Shaping a Minibinder Against an HNH Domain Protein

A loop glutamate, held between two of the binder's lysines, is the most distinctive residue of this site on an HNH domain-containing protein from Bacillaceae. Its loop offers backbone groups for hydrogen bonding, while neighbouring helices present aromatic side chains, a valine and several lysines.

The target sequence, which may be one domain of the protein, is: MDLGFHPVAKPSYSRRVKKRGDRNKFSKYVRDQIKDHFEDTCQMCMGRGCHIHHVQPKGSGKGRGVFTNGLLLCNECHKKVHADDALLRYWKKVFRKKYGPLYFMDEEDIKAKQLTKELQQEEKAVREWKNHNGN

The starting design, a 63-residue minibinder, is: QSIPEKIKIIQEMARIVKELIKIYKEKAKKGEDPKRAEKIIEILKFIFRILLIIEDILLVLKD

In silico complex, binder last:
Amino acid sequence: MDLGFHPVAKPSYSRRVKKRGDRNKFSKYVRDQIKDHFEDTCQMCMGRGCHIHHVQPKGSGKGRGVFTNGLLLCNECHKKVHADDALLRYWKKVFRKKYGPLYFMDEEDIKAKQLTKELQQEEKAVREWKNHNGN
Amino acid sequence: QSIPEKIKIIQEMARIVKELIKIYKEKAKKGEDPKRAEKIIEILKFIFRILLIIEDILLVLKD
């Protein structure tokens, strides 16, 4: 099982530059890995794969350009998936089952989620301490 | 066999087919019998895609 494979989802940059979409785009390295994984084959029709579909969408869906969010499709099947909500949901279900519920997140998303969880637990613990030690 | 055990079997079969594809890609490059090697690669890719479809279905069926 290759769940520990999180390729370089993005290169490390200076913090002075915010690159919208860099984390949402598949790098050449990640694209090559996805194509190799699927043997250049469209996962719906057996034709040549040429588009890497974000299973979780980039925009409001916050889908990142990580290996575990990329599905190789031909041009025609890519259009079909975008036009059919049932196909979108099916591929989300497959990827969620294969890679877990965070399949579309990069390292920064996962760290931020963990930090938020830790902060919420800390706030709860402080609140409970105050409740027990209220004068 | 449980669904998780079936998934493991399908994943191993897919891994083996992918290794065979690598072997025949090297044979096609060496030029000894490239037309035959290319035909075998296409058959193996077809099998590989079927195995991935089966895996996808089993994953959806797993609770």

All structures and effects on binding described here are computed by a structure prediction model, and none is measured at the bench.

At the start, the binder's first helix sets Lys18, Ile21 and Lys25 against that glutamate, target Glu39. Its second helix runs from the same loop to the target helix spanning Tyr90 to Lys98. Each trial mutates the best design so far, called the incumbent, and is judged against it.

Trial 1 puts asparagine in place of Asp63, the binder's last residue, which only grazes target Lys97. The variant is predicted to bind far more weakly and is dropped. The model cannot place it on the target with confidence. Losing a negative charge near a lysine might matter, but so marginal a contact does not explain so large an effect.

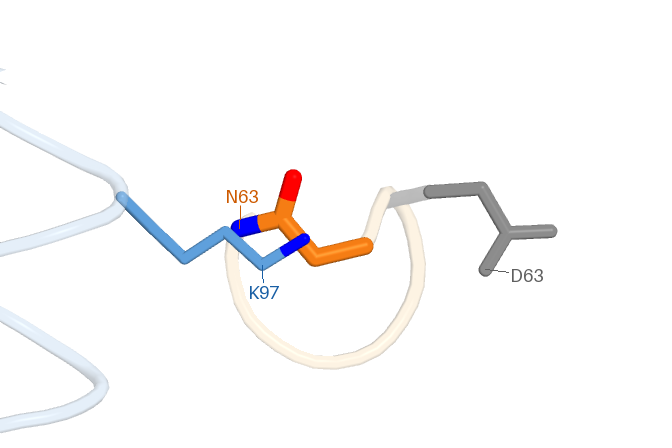
Asparagine (orange) in place of binder Asp63 (gray), overlaid on the earlier pose, with target Lys97 (blue). Each close-up shows one of several predicted models, with close polar atoms joined by dashes; the text follows the consensus of the predictions, so the two can differ.

Trial 2 tries leucine in place of Glu55, a second-helix residue in light contact with target Lys98. Predicted binding is much weaker. No reliable bound arrangement emerges, so the cause is uncertain, although leucine cannot offer the lysine the opposite charge that glutamate does.

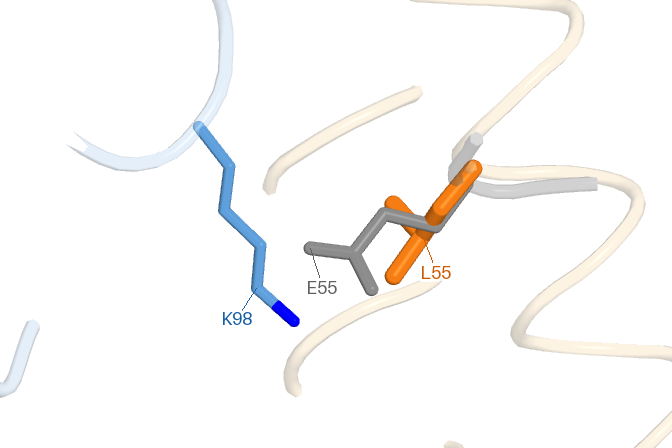
Leucine in place of binder Glu55, overlaid on the earlier pose beside target Lys98.

In trial 3, the binder has phenylalanine in place of Lys18, which hydrogen-bonds to the backbone of target Asp36 and His37 and forms a salt bridge with Glu39. The mutation is expected to hurt badly. The model finds no convincing complex, plausibly because a nonpolar ring can replace neither the hydrogen bonds nor the charge pair.

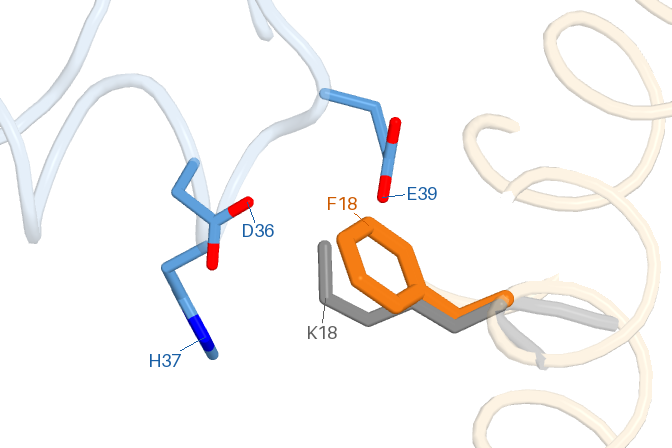
Phenylalanine in place of binder Lys18, overlaid on the earlier pose with target Asp36, His37 and Glu39.

Trial 4 introduces serine in place of Ile21, which rests against target Glu39. This variant underperforms in silico, and the starting design remains the incumbent. The serine hydrogen-bonds to Glu39, and binder Lys18 gains a salt bridge with target Asp36. These polar contacts, which must compete with water, apparently do not repay the loss of the larger side chain's packing.

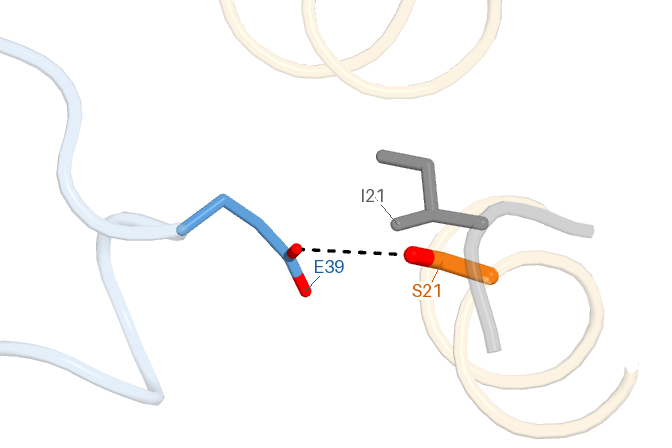
Serine in place of binder Ile21, with target Glu39.

Trial 5 puts glycine in place of Ile53, a second-helix residue with no consistent contact with the target. The variant is predicted to bind far more tightly and becomes the incumbent. Glycine makes no lasting contact either, but binder Arg49 gains a hydrogen bond to the backbone of target Cys45, and binder Asp56 now lies against target Trp91. Glycine usually destabilizes a helix, but here removing bulk may let the turns on either side settle against the target.

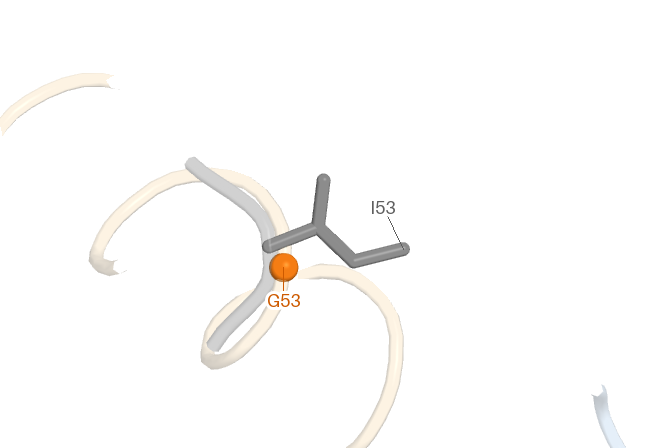
Glycine in place of binder Ile53, with no target residue near enough to draw.

Trial 6 combines glutamate in place of Gln11, leucine in place of Ile21 and aspartate in place of Leu52. Gln11 has no regular partner on the target, whereas Ile21 touches target Glu39 and Leu52 touches target Phe38. Together the mutations are expected to hurt greatly, and none is kept. The binder's placement becomes uncertain. A charge against an aromatic ring makes Asp52 a natural suspect, but its effect is not isolated.

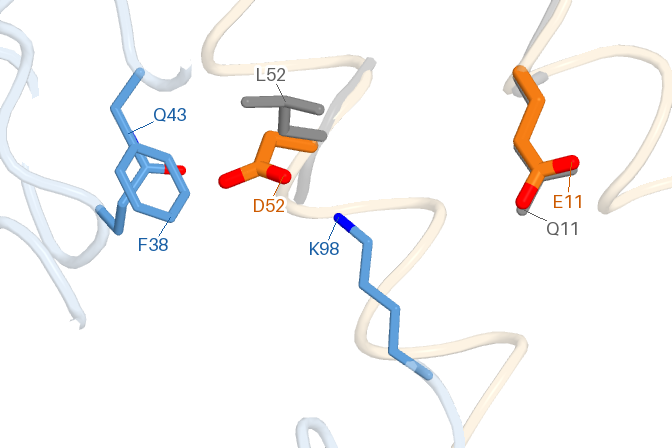
Aspartate in place of binder Leu52 and glutamate in place of Gln11, overlaid on the earlier pose with target Phe38, Gln43 and Lys98.

Trial 7 brings arginine in place of Lys18, glutamine in place of Asp56 and glutamine in place of Lys62. On the target, Lys18 engages Asp36, His37 and Glu39, Asp56 touches Trp91 and Val94, and the backbone of Lys62 hydrogen-bonds to Lys97. Predicted binding is weaker. Arg18 forms salt bridges with target Asp36 and Glu39 but lacks the bond to His37. Both glutamines keep the old contacts, and Gln56 adds a hydrogen bond to target Gln43, while binder Arg49 lets go of target Cys45. The lost backbone bonds may outweigh the gains, though no single mutation can be blamed.

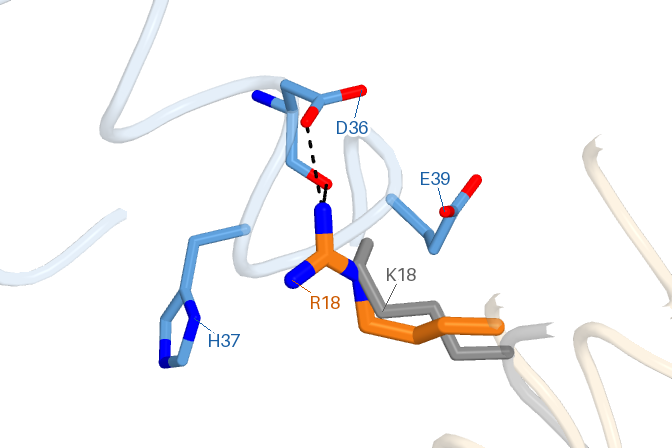
Arginine in place of binder Lys18, with target Asp36, His37 and Glu39.

Trial 8 tests lysine in place of the binder's Phe46, which leans on the target's Met46. The variant outperforms the incumbent in silico, so Lys46 is carried forward with Gly53. The lysine only brushes the methionine, but binder Ile50 now packs against it. Removing the ring may give that neighbour room to make a better nonpolar contact.

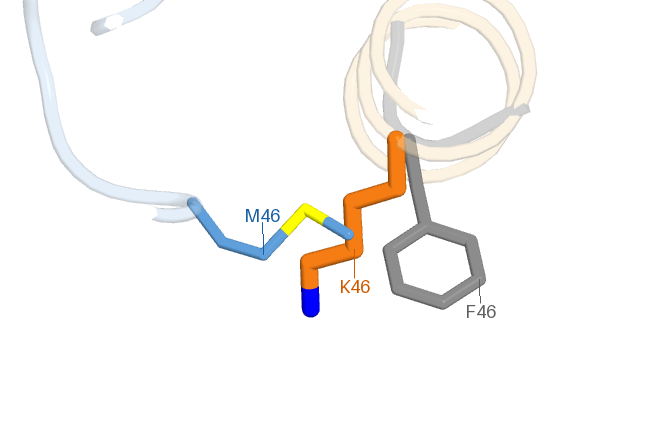
Lysine in place of binder Phe46, with target Met46.

In trial 9, phenylalanine stands in place of Val60, which nestles among target Tyr90, Lys93 and Val94. This design is predicted to bind more weakly. The ring touches the same residues, but binder Arg49 loses its bonds to the backbone of target Cys42 and Cys45 while gaining one to Gln43. Extra bulk at one end of the helix may shift its grip several turns away.

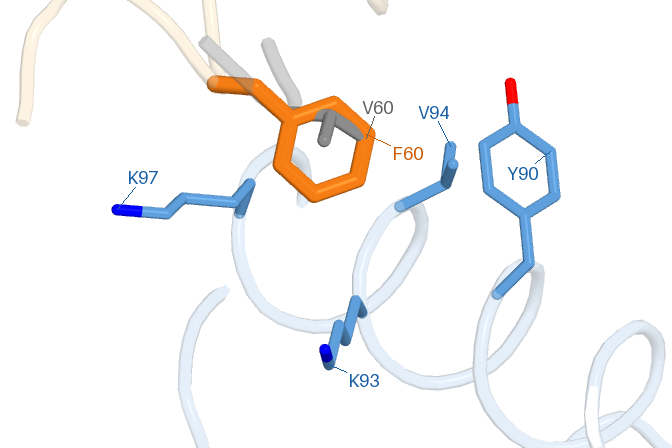
Phenylalanine in place of binder Val60, with target Tyr90, Lys93, Val94 and Lys97.

Trial 10 uses histidine in place of Lys25, a salt-bridge partner of target Glu39. Predicted binding is about the same, and the incumbent stays. The histidine makes no persistent contact, which suggests that this bridge is dispensable, perhaps because binder Lys18 already pairs with the glutamate.

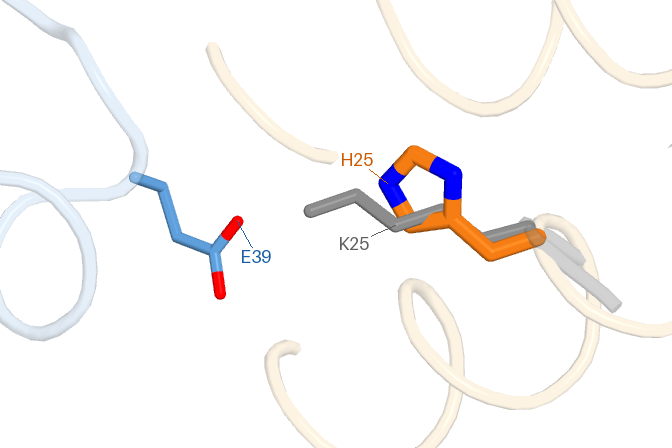
Histidine in place of binder Lys25, with target Glu39.

Trial 11 puts histidine in place of Phe48, whose ring lies across target Phe38 and Glu39. The variant roughly ties with the incumbent in silico and is not adopted. Histidine retains only the Glu39 contact. Binder Lys18 gains packing against Glu39 but loses its bond to target His37, and binder Arg49 comes away from target Met46. The interface seems able to absorb these small rearrangements.

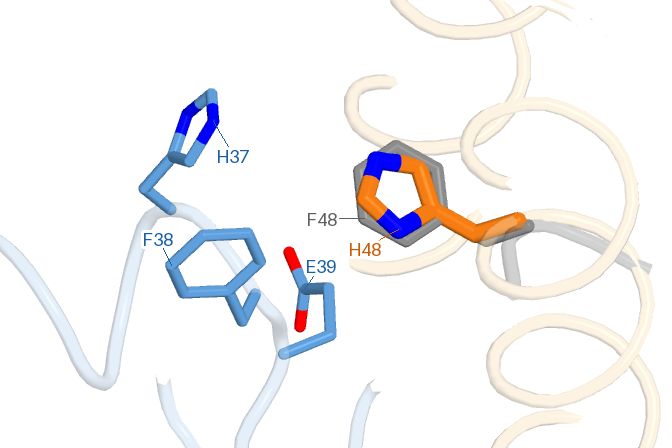
Histidine in place of binder Phe48, with target His37, Phe38 and Glu39.

Trial 12 introduces tyrosine in place of Arg49. In the incumbent, this arginine lies along target Thr41, Gln43 and Met46 and hydrogen-bonds to the backbone of Cys42, Gln43 and Cys45. Predicted binding is far weaker, and the model settles on no dependable complex. Arginine's guanidinium group can donate hydrogen bonds to several carbonyls at once, a role that tyrosine's lone hydroxyl probably cannot fill.

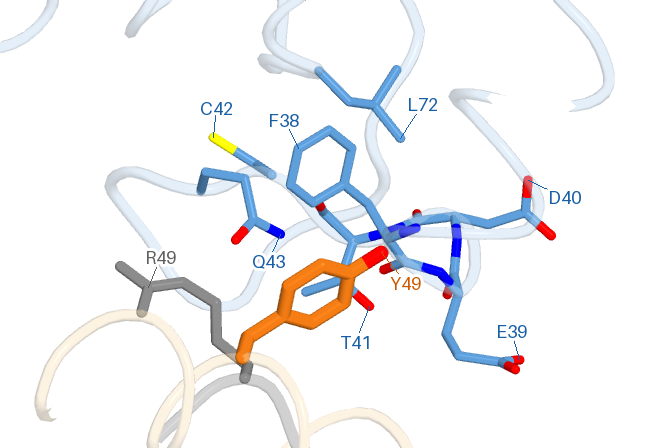
Tyrosine in place of binder Arg49, overlaid on the earlier pose with target Phe38 through Gln43 and Leu72.

Trial 13 groups arginine in place of Lys25, leucine in place of Lys45 and glutamine in place of Glu55. Lys25 pairs with target Glu39, Lys45 rests against it, and Glu55 by now forms a salt bridge with target Lys98. The combination underperforms severely in silico, with no trustworthy placement to inspect. As in trial 2, the negative charge at binder position 55 is gone, which is suggestive, but the other mutations may also be responsible.

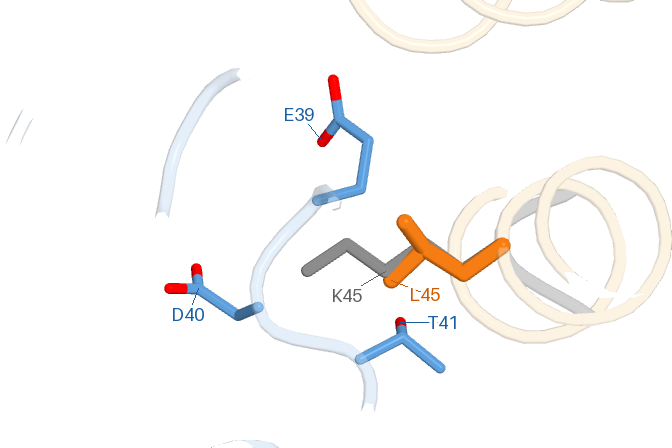
Leucine in place of binder Lys45, overlaid on the earlier pose with target Glu39, Asp40 and Thr41.

Trial 14 tries glutamate in place of the binder's Lys39, a second-helix residue without a stable target contact. The mutation is expected to make little difference and is not kept. The glutamate finds no partner either, which probably explains why reversing the charge is tolerated.

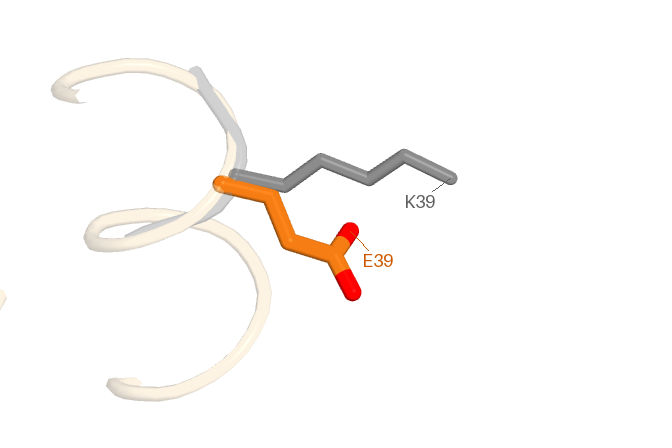
Glutamate in place of binder Lys39, with no target residue near enough to draw.

Trial 15 puts proline in place of Arg49, the residue bonded to the target backbone at Cys42, Gln43 and Cys45. The variant is predicted to bind much more weakly, and its position on the target is unresolved. Proline donates no hydrogen bonds and tends to break helices. Since tyrosine also fares badly here, losing arginine's bonds to the loop is the likeliest shared cause.

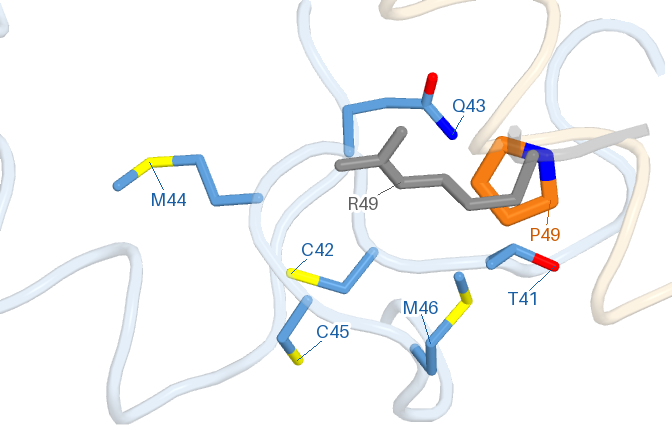
Proline in place of binder Arg49, overlaid on the earlier pose with target Thr41 through Met46.

Trial 16 combines arginine in place of Lys45, alanine in place of Asp56 and asparagine in place of Asp63. In the incumbent, these residues respectively touch target Glu39, touch Val94 and graze Lys97. Predicted binding is stronger, and all three mutations pass into the new incumbent.

Arg45 hydrogen-bonds to the backbone of target Glu39, forms a salt bridge with Asp40 and lies against Thr41, although it also approaches the like charge of target Arg48. Ala56 contacts target Trp91 and Val94, while binder Lys18 and Glu55 gain packing against target Glu39 and Lys98, respectively. A fuller grip on the loop and a nonpolar residue on a nonpolar patch could both contribute, but the credit cannot be divided. Asn63, so damaging alone in trial 1, is either tolerated in this setting or outweighed.

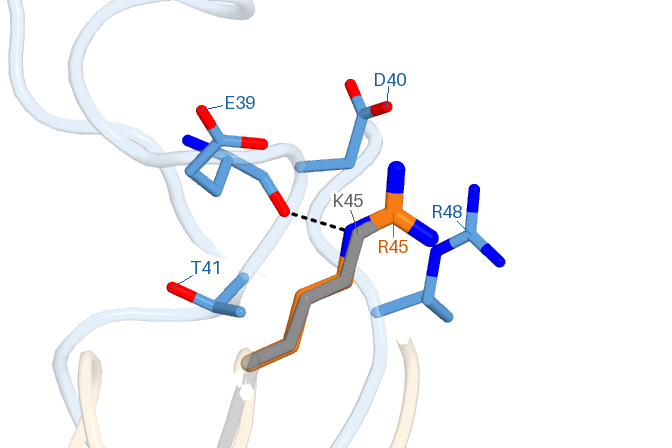
Arginine in place of binder Lys45, with target Glu39, Asp40, Thr41 and Arg48.

Trial 17 tests serine in place of Lys62, which sits in the binder's tail and hydrogen-bonds through its backbone to target Lys97. Predicted binding is essentially unchanged, so the lysine stays. Serine makes the same bond, presumably because a backbone contact asks little of the side chain.

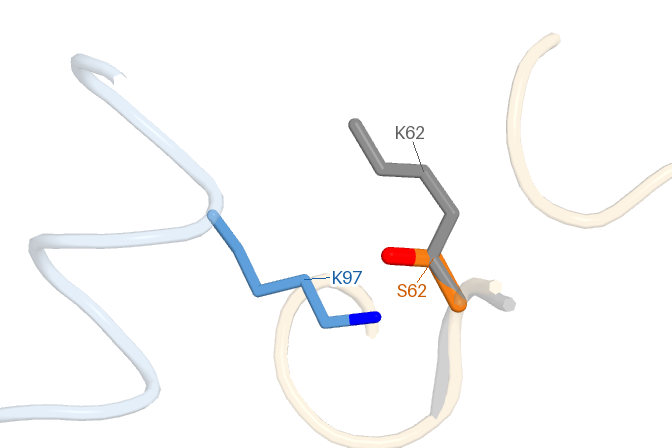
Serine in place of binder Lys62, with target Lys97.

The best design overall comes from trial 16 and carries Arg45, Lys46, Gly53, Ala56 and Asn63. It is predicted to bind far more tightly than the starting design, and its interface is modelled with confidence.

Its sequence is: QSIPEKIKIIQEMARIVKELIKIYKEKAKKGEDPKRAEKIIEILRKIFRILLGIEAILLVLKN

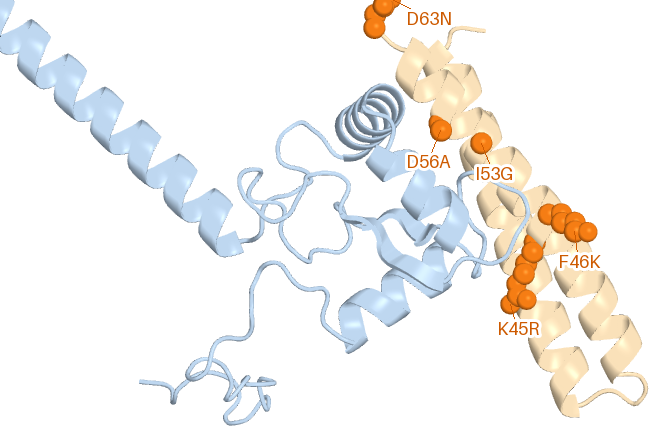
The whole final complex, with the target pale blue, the binder pale orange and the side chains that differ from the start as orange spheres.

Against this target, the predictions favor positively charged hydrogen-bond donors facing the stretch from Asp36 to Met46. The clearest is arginine at binder position 49, reaching the loop backbone. Lysine suits position 18, beside target Asp36 and Glu39, and arginine at 45 extends the network to target Asp40, though it is tested only in combination. Opposite target Lys98, the preferred charge appears to be negative, supplied by binder Glu55.

For packing, the predictions favor modest nonpolar side chains: isoleucine at binder position 21, valine at 60 and, on less direct evidence, leucine at 52 and alanine at 56. Binder Leu59 also lies against target Lys97 and Lys98 but is untested. Glycine at 53 is expected to help greatly and lysine at 46 to help as well, apparently through their neighbours, while positions 25, 39, 48 and 62 each tolerate the single mutation tried there. The changes to avoid are replacing binder Arg49, putting a bulky ring at 18 or 60, shrinking Ile21 to serine, removing the charge at 55 and, probably, setting a charge against target Phe38.